# A nanobody against an ASCH domain-containing protein

The target is an ASCH domain-containing protein, or possibly one domain of it. The binding site spans helices, strands and a loop, and the binder is a nanobody (VHH) of 116 residues.

Target sequence: MISTEEYKRTDAQPELYTLLSTGRVLHLTLKRKWFEMIAKGIKTEEYREIKPYWTKRFKNFLVEQPFDYIIFKNGYAKNCPEMKVELLGIEFGESKVEWSGEKQKCYVLKLGKILYCNALM

Starting nanobody: EVKLVESGGGLVQPGGSLRLSCAASGSLSSLEMVGWYRQTPGKQRDLVADIVGEDLIDYGDSVKGRFTISRDNTKNTVYLQMNSLKPEDTAVYYCYGLLKRGRLYWGQGTQVTVSS

A model of the two together, with the target as the first chain:
């Protein structure tokens, strides 16, 4: 697997913002711990409960029109850290305790390359 | 590989009923989501009804209370019972199935026409 360090070294380009604006984007918020683990390439999945709210949001991806990317934010402040990550797919599975704090059946968002990150790691 | 084949469409008068069937050519239990969308010409497909996992059922707002989705894993078939049909229910009805790994399958569609 390509490491987060390799990705950061090769892909720090301002023009990526223009290119990335052409795809459908899923916007999600993460606590700092999980945000940093994804940014470092340690955590390669994100999880959401199988509940009506997430089922409706992900049904659009799974059945109607896929998201190409996720923008993760650490917090809700206007200038909070954010990163743009490939969304490789959404699967049904179980969360990993080391990446979510619990083990449960959930939607598993499979993460790919980090295309942009405005947090210094 | 999964193939989905719809049947049971046709012409029916307003207020009537139809029952659609969707036969799966693989194990229906391997599909994490199964259900029905419909499409009228020139419009996007709209959710009619689906089942997520074993028993999480969702219905489109316009069909809730009139349509019932069910599945029979021993017959590898998903059913859509459509009651109190209205002209606005006229559409091509598509069965769909989604594997655990996110692989999506669609049937070929069956026409339902509600007209006097």
């Amino acid at each position: 697997m390509i490491s987060t360090e390799e990705y950061k070294r090769t892909d720090a380009q301002p023009e990526l913002y223009t290119l990335l604006s052409t795809g459908r984007v899923l916007h999600l918020t993460l606590k700092r711990k999980w945000f940093e683990m994804i940014a470092k390439g340690i955590k390669t999945e994100e999880y959401r409960e199988i509940k009506p709210y997430w089922t409706k949001r992900f049904k659009n991806f799974l059945v109607e029109q896929p998201f190409d990317y996720i923008i993760f934010k650490n917090g809700y402040a206007k200038n909070c850290p954010e990163m743009k990550v490939e969304l490789l797919g959404i699967e049904f599975g179980e969360s990993k305790v080391e990446w979510s704090g619990e083990k449960q059946k959930c939607y598993v968002l499979k993460l790919g390359k980090i295309l942009y990150c405005n947090a210094l790691m | 590989e999964v193939k989905l084949v719809e049947s049971g469409g046709g012409l029916v008068q307003p207020g009537g009923s139809l029952r659609l069937s969707c036969a799966a050519s693989g194990s229906l239990s391997s599909l994490e989501m199964v259900g029905w969308y419909r499409q009228t010409p020139g419009k996007q497909r709209d959710l009619v009804a689906d089942i997520v996992g074993e028993d999480l059922i969702d219905y489109g707002d316009s069909v809730k209370g009139r349509f019932t989705i069910s599945r029979d894993n021993t017959k590898n078939t998903v059913y859509l019972q459509m009651n109190s049909l209205k002209p606005e229910d006229t559409a091509v009805y598509y069965c769909y199935g989604l594997l655990k790994r996110g692989r999506l399958y669609w049937g070929q569609g069956t026409q339902v026409t509600v007209s006097s």

Numbering runs sequentially along each chain and follows no antibody scheme. The target's helices supply P52, T55, K56, K59, L62, V63 and E64 to the site, its strands supply I90, E91, F92, K105 and Y107, and the loop adds I50 and K51. The nanobody meets this mixture of hydrophobic and polar side chains with its three binding loops, CDR1 to CDR3, and part of its framework.

Every structure and binding effect described here is computed, not measured.

## L104Y

One would expect the L104Y variant to bind more weakly than the starting design. In CDR3, L104 rests against the target's V63, whereas the tyrosine variant cannot be placed reliably on the target. A compact aliphatic side chain may suit valine better than a bulky ring does. Leucine stays.

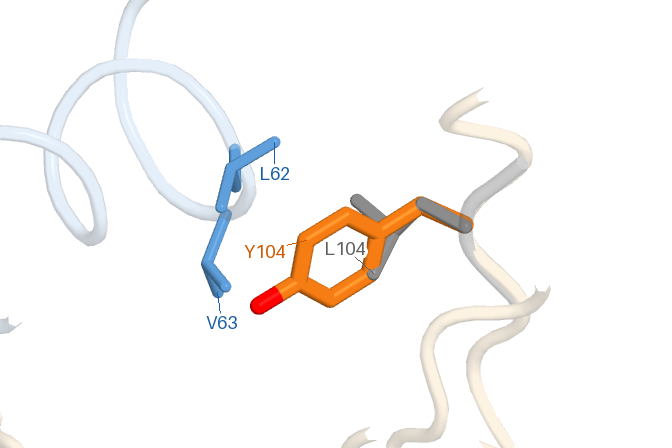
L104Y, overlaid on the earlier pose near target L62 and V63, with the old side chain gray, the new one orange and target residues blue. These views use one predicted model apiece and draw its polar contacts as dashes; the text goes by what most predictions agree on, which may be fewer bonds.

## D58V

Once D58V is made, the binder is predicted to grip more loosely. D58, in CDR2, forms a salt bridge with the target's K59. Valine has no charge to offer that lysine, a likely reason why no dependable binding arrangement emerges. The starting design remains the best so far.

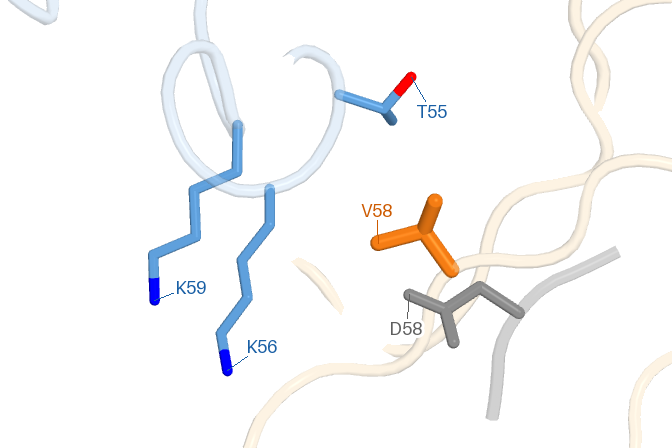
D58V beside target T55, K56 and K59.

## L98I

The prediction for L98I is a better binder. L98, in CDR3, lies against the target's L62 and F92, while isoleucine keeps only L62. The binder's framework Y37 also stops packing against target E64. These losses do not explain the gain, though isoleucine's branching near the backbone might steady the local conformation. L98I is carried forward.

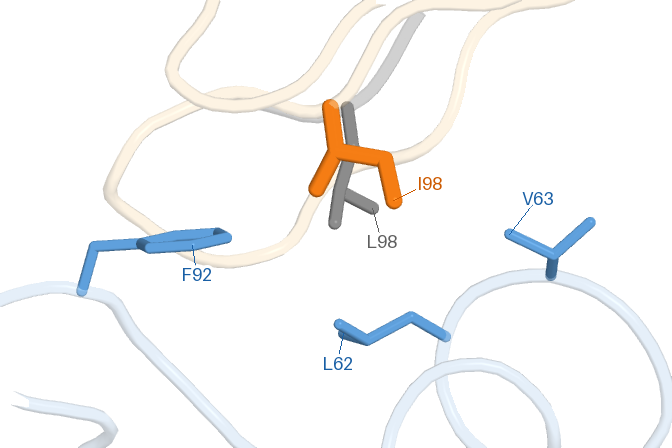
L98I with target L62, V63 and F92.

## V52S

In the V52S variant, the modelled hold on the target is far weaker than in the best design so far. V52, in CDR2, only grazes the target's I50, T55, F92 and Y107, yet serine leaves the complex poorly defined. Valine may fill a largely hydrophobic space or support its own loop in a way that small, polar serine cannot. It is retained.

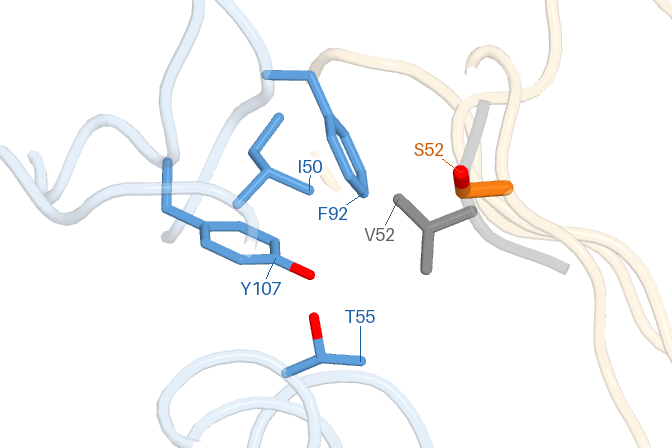
V52S, superimposed on the earlier pose, among target I50, T55, F92 and Y107.

## K100L

When K100L is introduced, predicted binding declines sharply. K100, in CDR3, leans on the target's F92, and their backbones share a hydrogen bond. The leucine variant has no trustworthy placement. Leucine could in principle make the same backbone bond, so lysine's charge or flexibility probably matters too. The replacement is dropped.

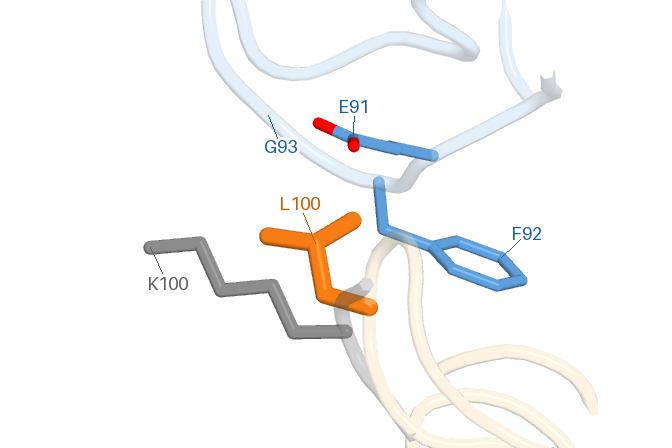
K100L, laid onto the earlier pose, beside target E91, F92 and G93.

## I98W

I98W is predicted to weaken binding. The binder's I98 sits against target L62, and with tryptophan the binding geometry becomes uncertain. Since both leucine and isoleucine are accommodated here, the large indole ring may simply need too much room. Isoleucine stays.

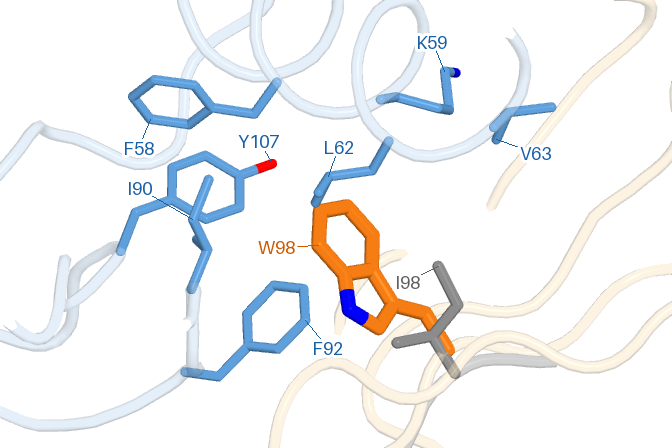
I98W amid target residues including K59, L62, V63 and F92.

## D50E

One would expect the D50E variant to bind far more weakly than the best design so far. D50, in CDR2, makes a salt bridge to the target's K59, but glutamate yields no convincing complex. The charge is the same, which suggests that one extra methylene group is enough to misplace the carboxylate. Aspartate is kept.

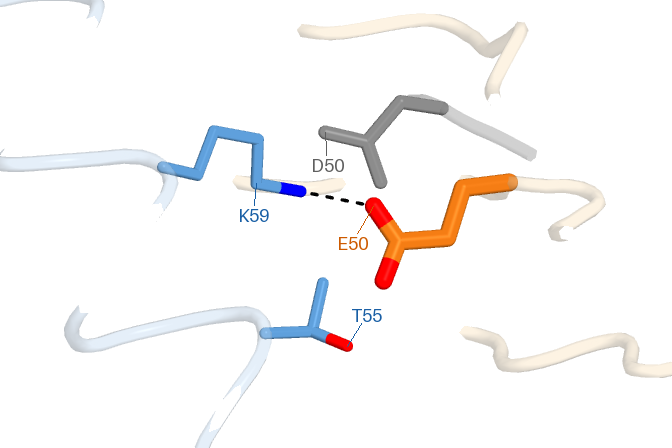
D50E near target T55 and K59.

## D50R

With D50R made, the binder is expected to grip much more loosely. Arginine puts a long, positive side chain where aspartate pairs with the target's K59, and the variant cannot be positioned with confidence. Repulsion is plausible, although the glutamate result suggests that length alone could do harm. D50 stays.

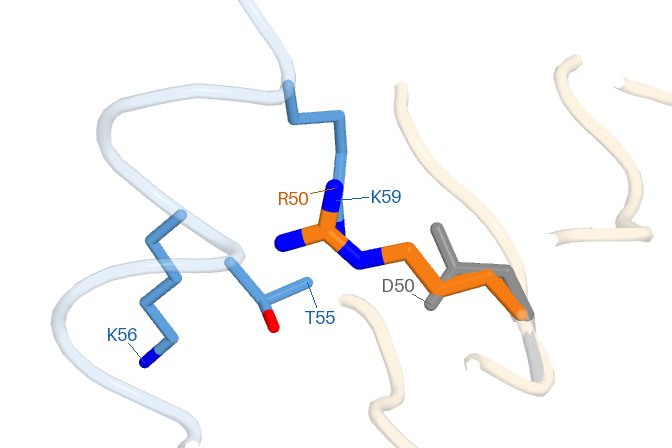
D50R, overlaid on the earlier pose, with target T55, K56 and K59.

## K100P

By computation, K100P is probably a worse binder. K100 makes packing and backbone contacts with the target's F92, while proline gives no clear binding mode. Proline restricts the backbone and lacks an amide hydrogen, but that cannot account for leucine faring worse still. The shared cause may be the loss of lysine's side chain, which the design retains.

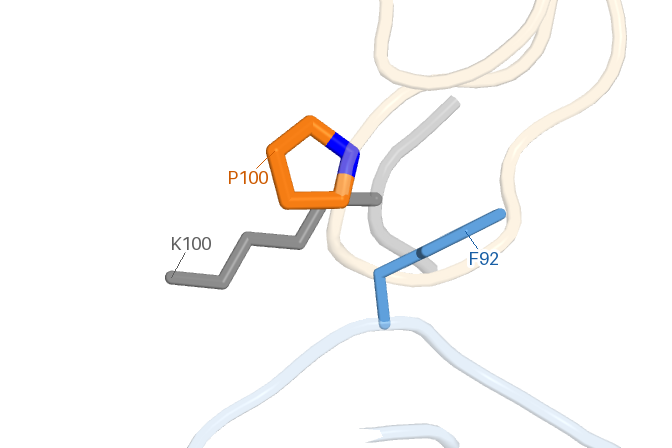
K100P next to target F92.

## Y96E

In the Y96E variant, the predicted hold is much weaker. Y96, in CDR3, presses against the target's V63, and glutamate leaves the binder's placement unresolved. Trading an aromatic surface for a charge beside a hydrophobic residue is likely to be costly. Tyrosine remains.

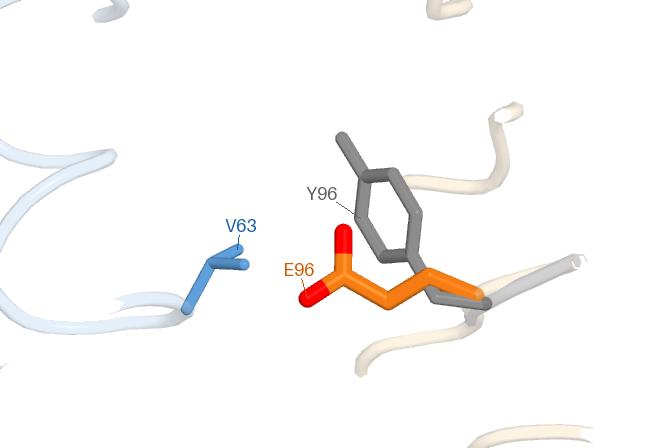
Y96E, superimposed on the earlier pose, beside target V63.

## D58Y

When D58Y enters the best design so far, computed binding declines. The salt bridge to the target's K59 disappears, and tyrosine settles against target P52 and T55 instead. The new packing apparently does not repay the lost charge pair, in line with the valine result. D58 is kept.

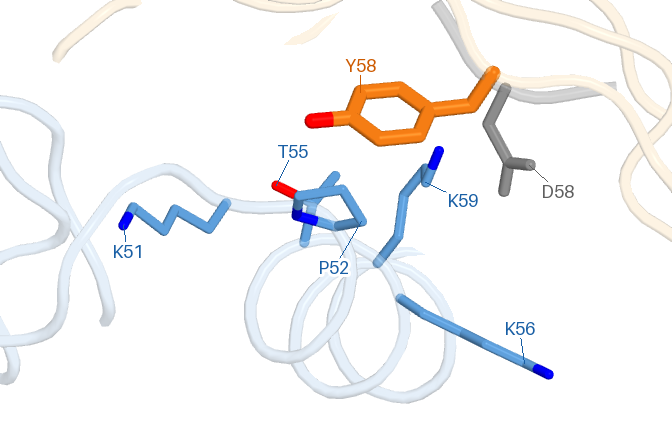
D58Y with target K51, P52, T55, K56 and K59.

## E32L

E32L is predicted to weaken binding greatly. E32, in CDR1, lies against the target's F92, so leucine might seem a natural fit, yet it gives no reliable complex. That contact does not explain the loss; glutamate's charged tip may serve the loop or favor solvent. The replacement is discarded.

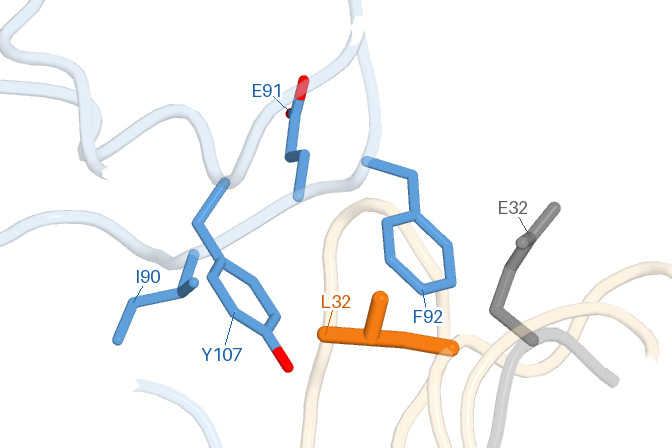
E32L near target I90, E91, F92 and Y107.

## L104F

One would expect weaker binding from the L104F variant. The binder's L104 contacts target V63, while phenylalanine leaves the docking in doubt. Phenylalanine lacks tyrosine's hydroxyl, so the ring they share is the likelier difficulty. Leucine stays.

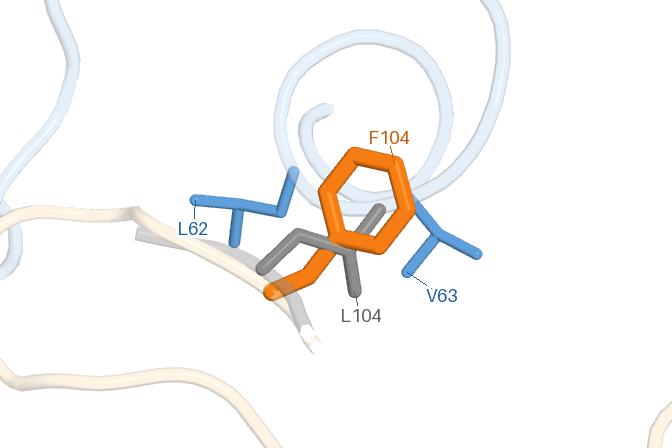
L104F beside target L62 and V63.

## Y96L

Once Y96L is made, the modelled grip loosens. The tyrosine that meets the target's V63 is gone, and no well-defined complex results. The penalty is smaller than with glutamate, suggesting that hydrophobicity supplies part of what this position needs and tyrosine's size or shape supplies more. Y96 is retained.

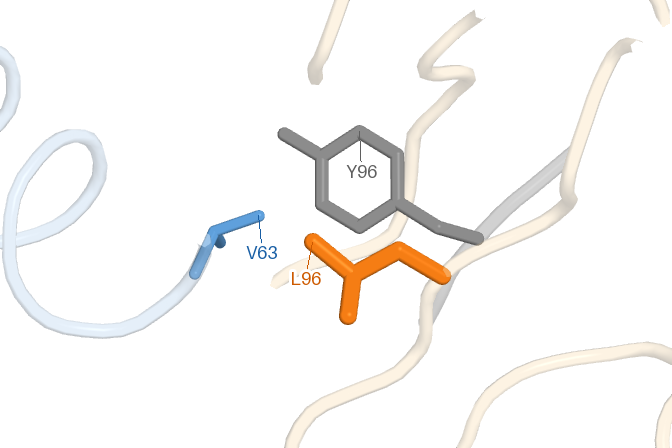
Y96L next to target V63.

## R101K

The computed verdict on R101K is probably a better binder. R101, in CDR3, forms a salt bridge with the target's E91. Lysine preserves that bridge and also packs against E91, while the binder's D58 gains a salt bridge to target K56. The slimmer side chain may allow a closer fit. R101K joins L98I in the best design so far.

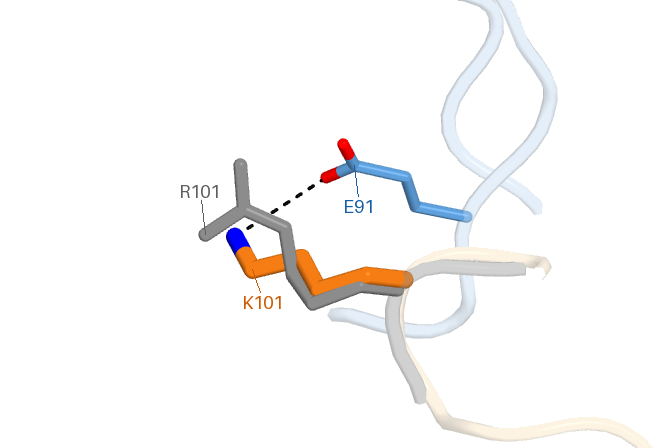
R101K with target E91.

## Y96R

In the Y96R variant, the hold on the target is predicted to be far weaker. Arginine replaces the ring resting on target V63, and the binder finds no credible placement. Both charges fare worse here than leucine, consistent with a need for nonpolar surface. Tyrosine stays.

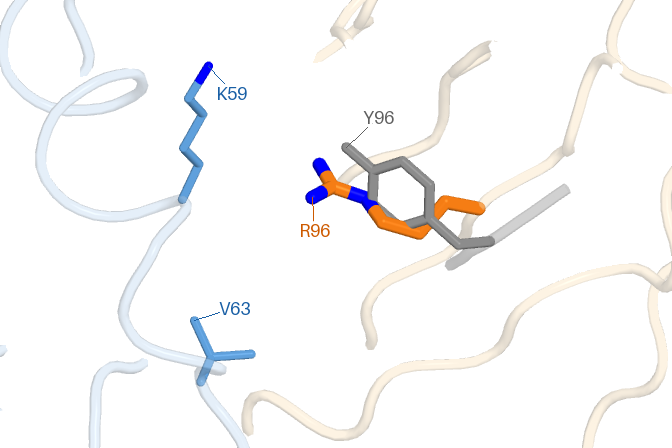
Y96R near target K59 and V63.

## L104Y in the L98I+R101K background

When L104Y is introduced into the best design so far, predicted binding declines. Leucine's packing against the target's V63 gives way to a glancing contact with target L62. The binder's L56 also loses its packing on target K51, as does its K101 on target E91. The ring may nudge the whole binder out of position, which would fit the earlier aromatic variants here. L104 is kept.

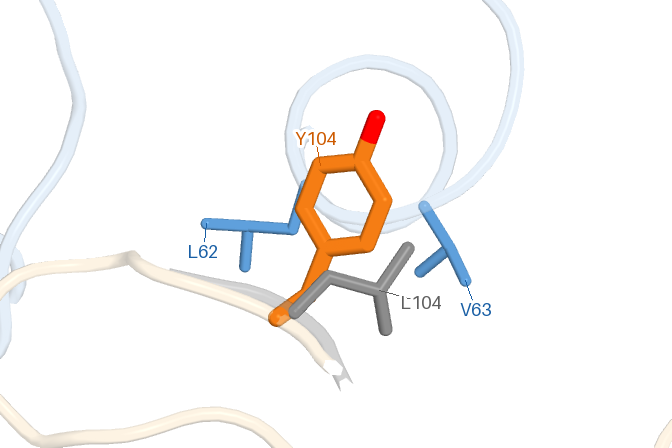
L104Y with target L62 and V63.

## L99N

L99N is predicted to strengthen binding. Leucine and asparagine at this CDR3 position both merely brush the target's F92, so direct contacts do not explain the improvement. A polar residue may better suit the loop's shape or its exposure to water. L99N is carried forward.

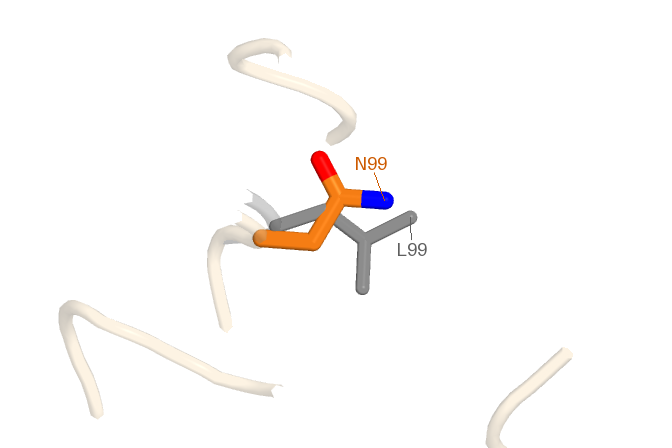
L99N, with no target residue close enough to be drawn.

## L98I+L99N+R101K

The best design overall carries L98I+L99N+R101K, all in CDR3. It is predicted to bind far better than the starting design, although confidence in its modelled interface is only moderate.

Final nanobody: EVKLVESGGGLVQPGGSLRLSCAASGSLSSLEMVGWYRQTPGKQRDLVADIVGEDLIDYGDSVKGRFTISRDNTKNTVYLQMNSLKPEDTAVYYCYGINKKGRLYWGQGTQVTVSS

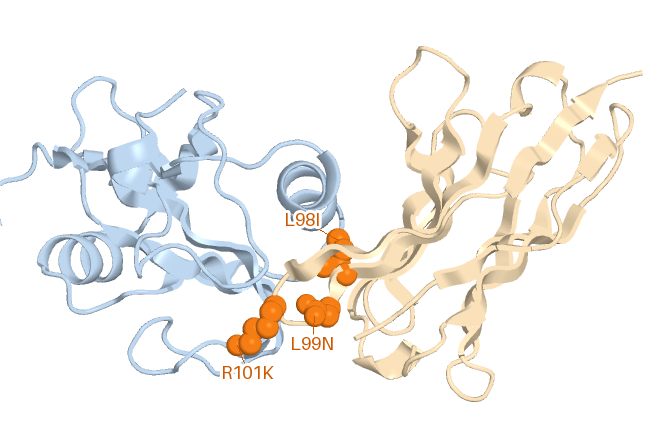
The whole final complex, with the target pale blue, the binder pale orange and the side chains of L98I+L99N+R101K as orange spheres.

## What this target wants from a binder

The predictions favor well-fitted hydrophobic cover over the target's L62 and V63. The binder's I98 meets L62, while its Y37, Y96, L104 and W106 gather around V63. Among the residues tried, tyrosine does best at 96, isoleucine at 98 and leucine at 104. Charges at 96 and aromatic rings at 98 or 104 are disfavored.

Opposite the target's K59, they favor aspartates at binder positions 50 and 58. Lengthening the first or reversing its charge is heavily penalized, and neutralizing the second also costs. In the same loop, L56 covers target I50, K51 and P52, and valine is strongly preferred to serine at 52 despite its light contacts.

Along the target's E91 and F92, the binder uses E32 and M33 to pack against F92, K100 for a backbone hydrogen bond, and K101 to pair with E91. The predictions favor lysine at 100 and 101 and asparagine at 99, and argue against leucine at 32 or 100 and proline at 100. Overall, they reward modest adjustments in CDR3 that preserve the charge pairs, and penalize added bulk at established contacts.